# Minibinder design review: NifT

The target is the putative nitrogen fixation protein NifT, from bacteria.

Target sequence: MKVTVRETPKGINIYVPKKDIEAHVIKIEQAGAWGGVFELDNGWVLEFPALEEVPKLPATFEVKVLSK

Starting binder sequence: SKERMRLIFRRRNREYFNEFEETGDIAGYVSNVKAVARLFSPDLERRIQGAFDKAEREAAEEDIAPVFAWEAVDAFEYWLAAQ

All structures and binding effects described here are predicted by computation, and none has been measured in a laboratory.

## 1. Val67 to His

Val67, on the binder's fourth helix, rests against the target's Thr4 and Pro58. With histidine in its place, the mutant scores below the starting design, which remains the baseline.

His67 keeps the contact with Pro58 but loses Thr4. The binder's Glu58 and Pro66 also lose their backbone hydrogen bonds to the target, and Pro66 parts from target Pro17. The larger, more polar ring probably fits poorly enough to shift its neighbors.

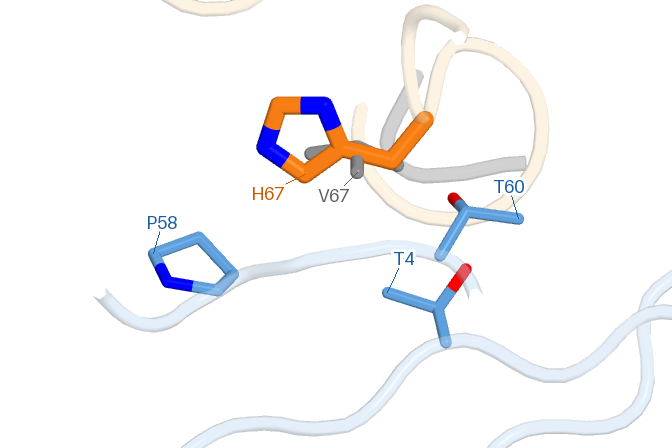
Val67 to His, with the old side chain in gray, the new one in orange, and target Thr4, Pro58 and Thr60 in blue. Dashes in these pictures mark polar contacts in a single prediction; the text counts only contacts that most of the models share.

## 2. Asn18 to Asp

In the binder's first helix, Asn18 lies against target Lys18. Replacing it with aspartate brings a large predicted loss.

The mutant cannot be placed reliably on the target, so its contacts are unknown. An acid beside a lysine looks attractive, but aspartate lacks asparagine's hydrogen bond donor and is harder to strip of water, which may outweigh the attraction.

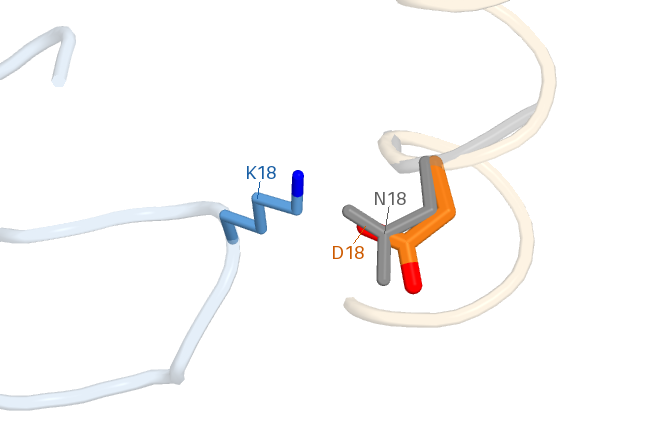
Asn18 to Asp beside target Lys18, with the mutant laid onto the baseline's pose.

## 3. Arg14 to His

Binder Arg14 stretches along the target's Lys18, Lys19 and Asp20. The histidine mutant scores far below the baseline.

No dependable model of the complex emerges. Histidine is shorter and mostly neutral, so it plausibly can neither span this stretch nor complement the charge of Asp20.

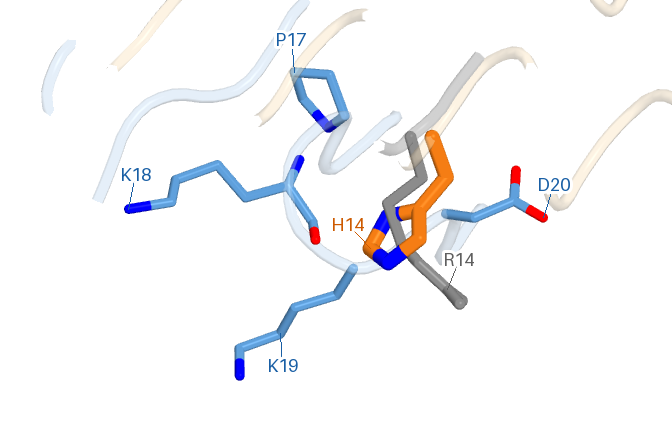
Arg14 to His, with target Pro17, Lys18, Lys19 and Asp20.

## 4. Ala69 to Gly

Ala69, in the binder's fourth helix, only grazes target Tyr15 and Pro17. Changing it to glycine gives a predicted loss.

The binding arrangement becomes uncertain. With so little direct contact at stake, a likely cause is that glycine loosens the helix carrying much of the interface.

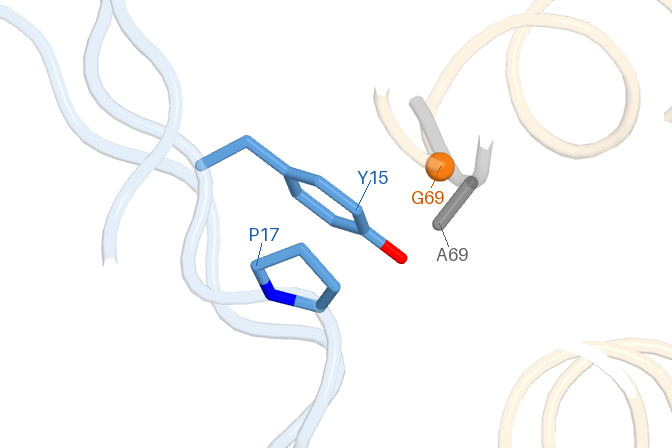
Ala69 to Gly near target Tyr15 and Pro17.

## 5. Ala82 to Leu

Ala82 sits near the binder's C terminus and has no lasting contact with the target. Leucine here yields a predicted gain, and the mutant becomes the baseline.

Leu82 stays clear of the target too, so contacts do not explain the gain. Better packing within the binder is one possibility.

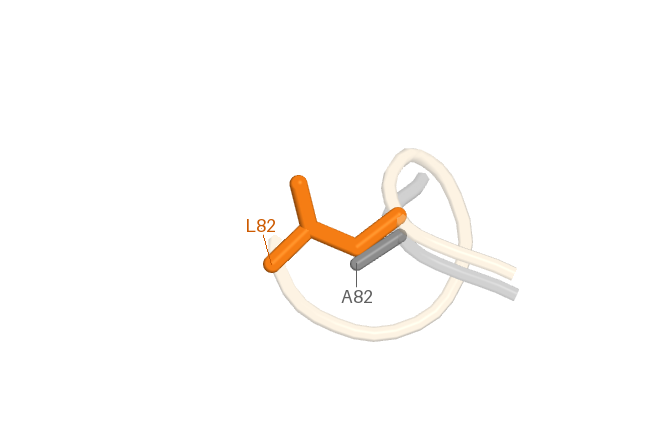
Ala82 to Leu, with no target residue close enough to be drawn.

## 6. Glu77 to Arg

Glu77, on the binder's fourth helix, makes no consistent contact with the target. Reversing its charge with arginine puts the mutant far below the baseline.

The prediction does not settle on a bound position, leaving no contacts to explain the loss. The reversal may disturb the balance of charges on this face of the binder.

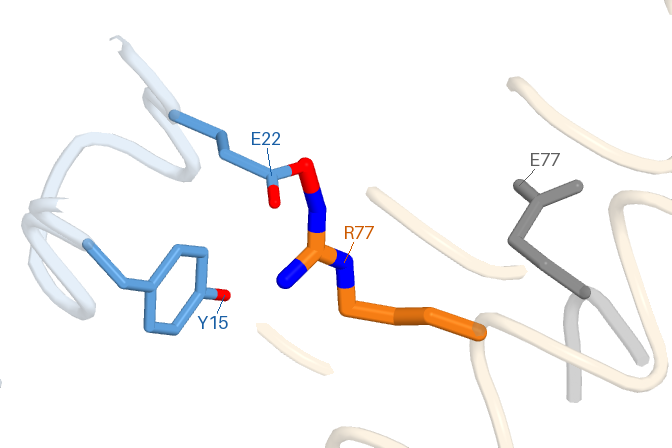
Glu77 to Arg, with target Tyr15 and Glu22.

## 7. Phe17 to Glu

Phe17, on the binder's first helix, covers Pro17 and Lys18 in a target loop. A large predicted loss follows its replacement with glutamate.

There is no trustworthy bound structure. The phenyl ring probably suits the proline ring and the hydrocarbon part of the lysine, a nonpolar surface that a carboxylate would cover poorly.

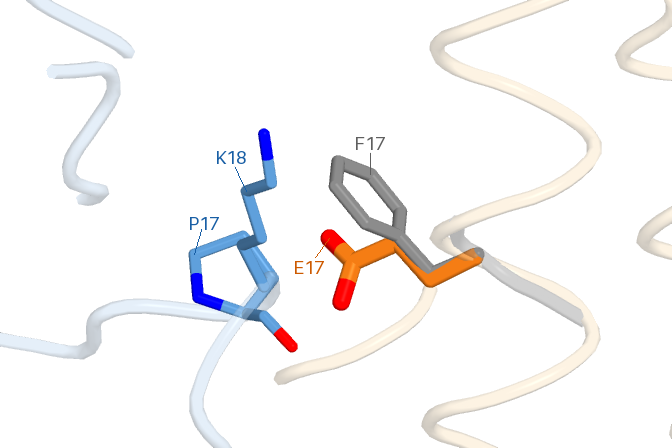
Phe17 to Glu beside target Pro17 and Lys18, with the mutant superimposed on the baseline's pose.

## 8. Glu58 to Gln

Glu58, in the binder's third helix, forms a backbone hydrogen bond with target Lys56. The glutamine mutant scores about level with the baseline and is not carried forward.

Gln58 makes the same bond. This suggests that the negative charge matters little here, despite the nearby lysine.

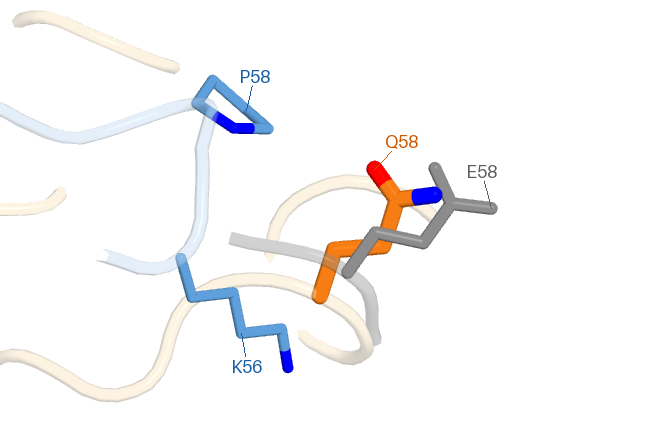
Glu58 to Gln, with target Lys56 and Pro58.

## 9. Glu58 to Thr and Trp70 to Leu

Threonine replaces binder Glu58, the partner of target Lys56, and leucine replaces binder Trp70. The tryptophan lies across the target's strands, touching Thr4, Val5, Arg6, Asn13, Ile14, Tyr15 and Glu22, and hydrogen bonds to Glu22. Together the replacements produce a large predicted loss.

Leu70 reaches only Thr4, Arg6 and Tyr15, while Thr58 hardly meets Lys56. Binder Asp63 also loses its backbone hydrogen bond to target Thr60, and binder Pro66 leaves target Pro17. Leucine seems too small to stand in for the indole ring, although either replacement could contribute.

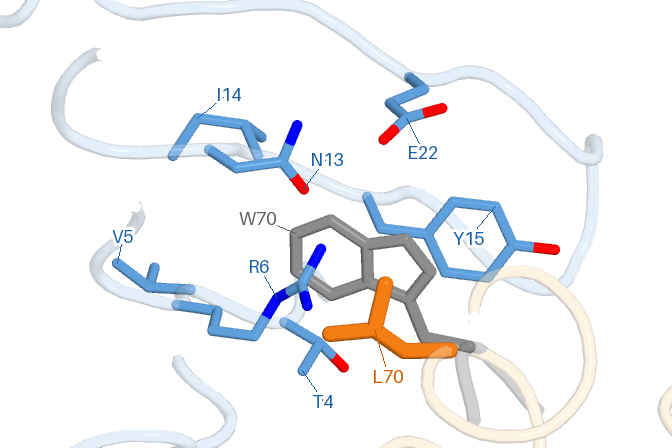
Trp70 to Leu among target residues including Thr4, Arg6, Tyr15 and Glu22.

## 10. Phe17 to His and Ala35 to Ser

Binder Phe17, which leans on target Pro17 and Lys18, becomes histidine. Ala35, in the second helix and without a regular target partner, becomes serine. This mutant scores far below the baseline.

Its placement on the target is unreliable. Histidine may be too polar for the loop surface, in line with the glutamate result, but serine could also weaken the binder's fold.

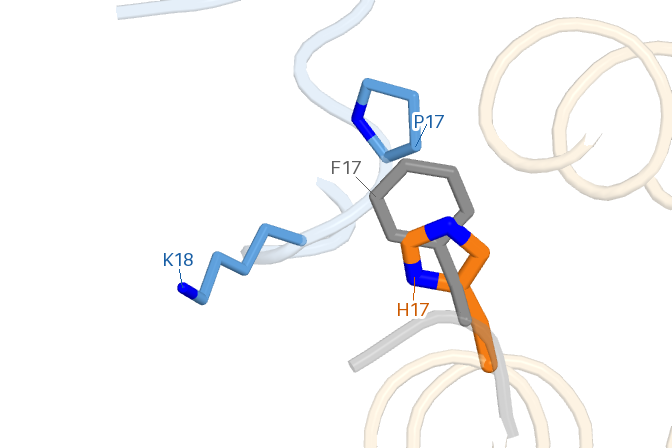
Phe17 to His beside target Pro17 and Lys18.

## 11. Ala59 to Val and Trp70 to Asp

The binder's Ala59, which just brushes target Lys56 and Pro58, becomes valine, while Trp70, spread over the target's strands, becomes aspartate. The result is a large predicted loss.

No convincing complex is modelled. Aspartate would remove the broad ring and put a negative charge near target Glu22, and valine is less suited to a helix than alanine. Their effects cannot be separated.

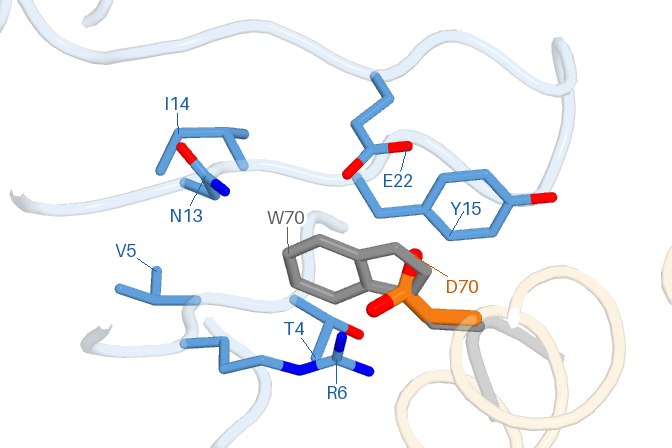
Trp70 to Asp, laid onto the baseline's pose, with target residues including Arg6, Tyr15 and Glu22.

## 12. Glu21 to Tyr and Trp70 to Gln

Tyrosine replaces binder Glu21, a first-helix residue in marginal contact with target Lys2 and Lys18. Glutamine replaces Trp70 over the strands. The pair scores far below the baseline.

The bound geometry is unresolved. Glutamine can donate a hydrogen bond as tryptophan does, but probably lacks the flat surface this site favors. The tyrosine's own effect is unknown.

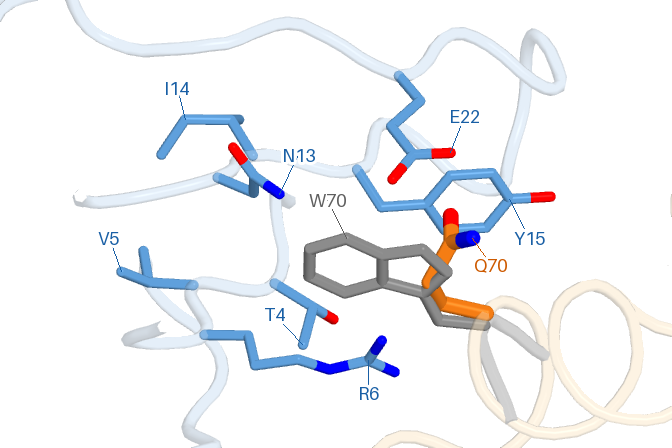
Trp70 to Gln, laid onto the baseline's pose, with target residues including Thr4, Tyr15 and Glu22.

## 13. Val73 to Ala

Val73, a helical turn beyond binder Trp70, lightly touches target Tyr15 and Asp20. Trimming it to alanine causes a large predicted loss.

Ala73 retains only a faint contact with Tyr15. Binder Asp63 no longer rests on target Thr60, and binder Asp74 moves away from the like charge of target Glu22. These small changes hardly account for the size of the loss. Valine may fill space that helps seat the helices against the target.

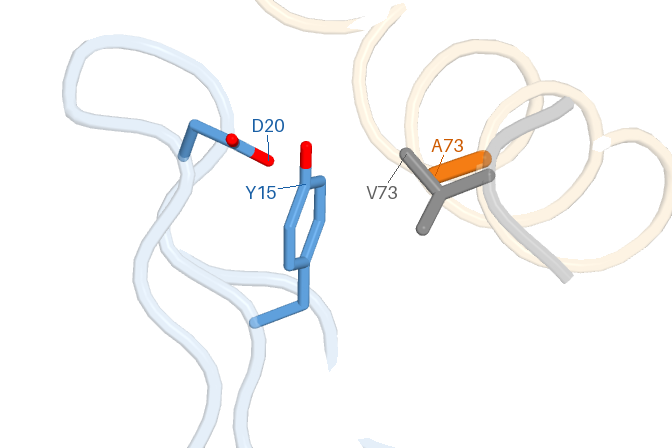
Val73 to Ala, with target Tyr15 and Asp20.

## 14. Trp70 to Phe and Asp74 to Ser

Phenylalanine takes the place of binder Trp70 on the strands. Serine replaces binder Asp74, which forms a salt bridge with target Arg6 but sits close to the acidic target Glu22. The mutant falls far below the baseline.

Its contacts cannot be read with confidence. Phenylalanine is aromatic but smaller and cannot donate the hydrogen bond to Glu22, while serine gives up the salt bridge along with the repulsion. Either could be responsible.

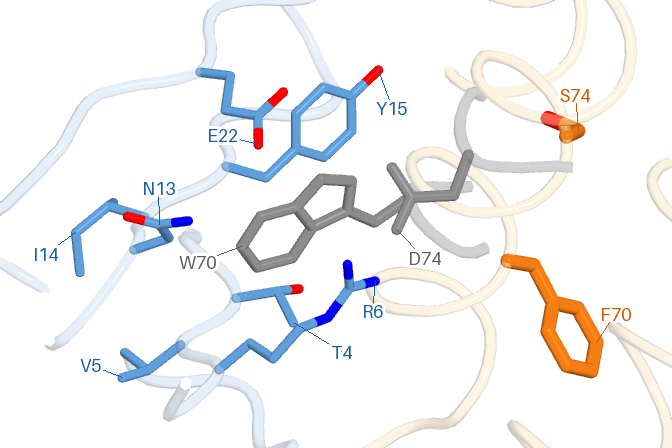
Trp70 to Phe and Asp74 to Ser, laid onto the baseline's pose, with target residues including Arg6, Tyr15 and Glu22.

## 15. Asn18 to Glu and Trp70 to Asp

Binder Asn18, next to target Lys18, becomes glutamate, and Trp70, on the strands, becomes aspartate. The predicted loss is large, so the baseline is still the starting design with Leu82.

No clear binding mode is found. Both the loop contact and the strand contact are probably disturbed, consistent with the earlier mutants carrying an acid at either position.

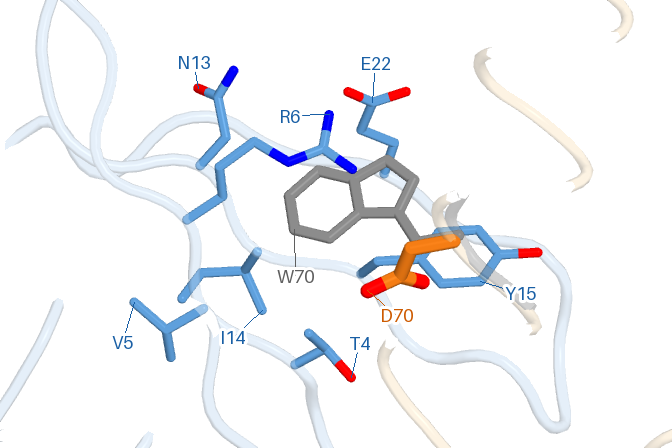
Trp70 to Asp, superimposed on the baseline's pose, with target residues including Thr4, Arg6 and Glu22.

## 16. Glu61 to Pro and Asp63 to Pro

Prolines replace two residues in the loop before the binder's fourth helix. Glu61 has no persistent target contact, whereas Asp63 forms a salt bridge with target Lys2 and both touches target Thr60 and shares a backbone hydrogen bond with it. The mutant scores above the baseline, and both replacements are carried forward.

Neither proline engages the target, and binder Pro66 loses its hydrogen bond to target Thr4 and its contact with target Pro17. In exchange, binder Glu58 meets target Pro58, binder Ala60 gains a backbone hydrogen bond to target Lys56, and binder Glu62 settles against target Ala59. The prolines may stiffen the loop in a shape that follows this segment, though their separate contributions are unknown.

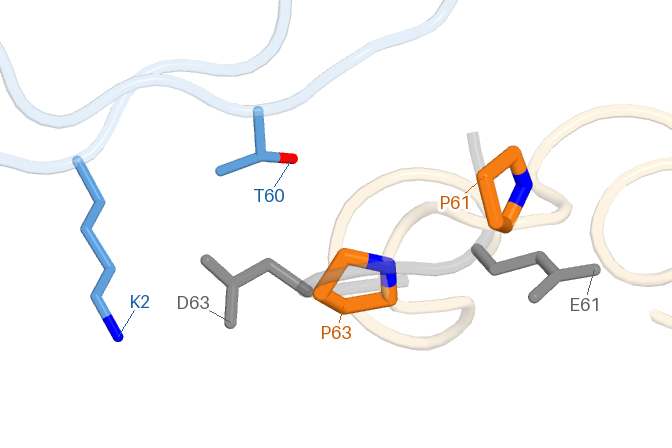
Glu61 to Pro and Asp63 to Pro, with target Lys2 and Thr60.

## 17. Glu77 to Arg

Binder Glu77, still without a stable target partner, is replaced with arginine, now on the baseline with the two loop prolines. The outcome is a predicted gain, and the mutant becomes the baseline.

Arg77 forms a salt bridge with target Glu22, and binder Arg10 regains the bridge to Glu22 that it has in the starting design. Binder Val73 presses against target Tyr15, while Trp70 loses its packing contact with Glu22 but keeps the hydrogen bond. The added positive charge plausibly offsets the repulsion between Glu22 and binder Asp74.

Mutant 6, with its large predicted loss, differs from this one only in lacking the two prolines. The altered loop may therefore position the helix so that the arginine becomes useful.

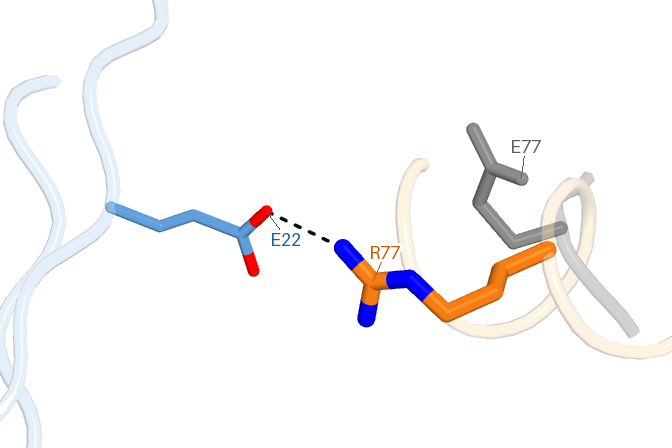
Glu77 to Arg beside target Glu22.

## What the predictions favor

The best design overall is mutant 17, which combines Glu61 to Pro, Asp63 to Pro, Glu77 to Arg and Ala82 to Leu. It scores far above the starting design, and its interface is predicted with confidence.

Final binder sequence: SKERMRLIFRRRNREYFNEFEETGDIAGYVSNVKAVARLFSPDLERRIQGAFDKAEREAAPEPIAPVFAWEAVDAFRYWLALQ

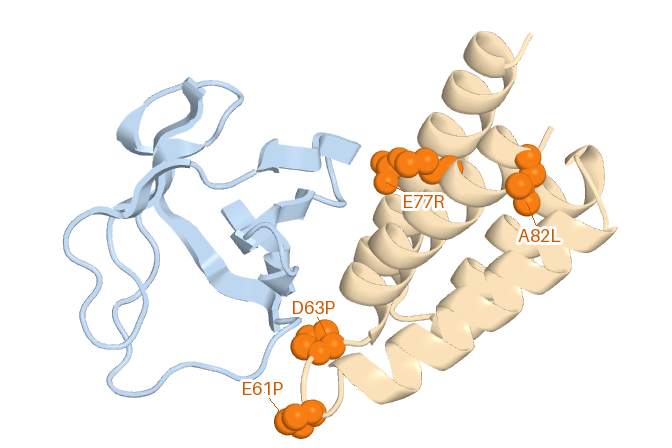
The final complex, with the target in pale blue, the binder in pale orange, and side chains that differ from the start as orange spheres.

The predictions favor a broad aromatic side chain with a hydrogen bond donor over the target's strands, supplied by binder Trp70. Every mutant lacking it shows a large predicted loss, although each also carries a second replacement. Nearby, small nonpolar residues are preferred: Val67 over histidine, Ala69 over glycine and Val73 over alanine. Even light contacts can be costly to trim.

Around this center, the modelled interface pairs opposite charges. Binder Glu71 and Asp74 meet target Arg6, binder Arg10 meets target Asp20 and Glu22, and binder Arg77 joins it at Glu22. Arg77 is favored only alongside Pro61 and Pro63, so these are best kept together. With that loop, binder positions 58 and 60 make backbone hydrogen bonds to target Lys56.

At the target's loop from Pro17 to Lys19, the predictions favor the binder's long, positive Arg14, nonpolar Phe17 and neutral Asn18, which hydrogen bonds to the backbone of target Lys18 in the final model. They argue against histidine at binder position 14 and against acids at positions 17 and 18, however inviting the target's lysines look.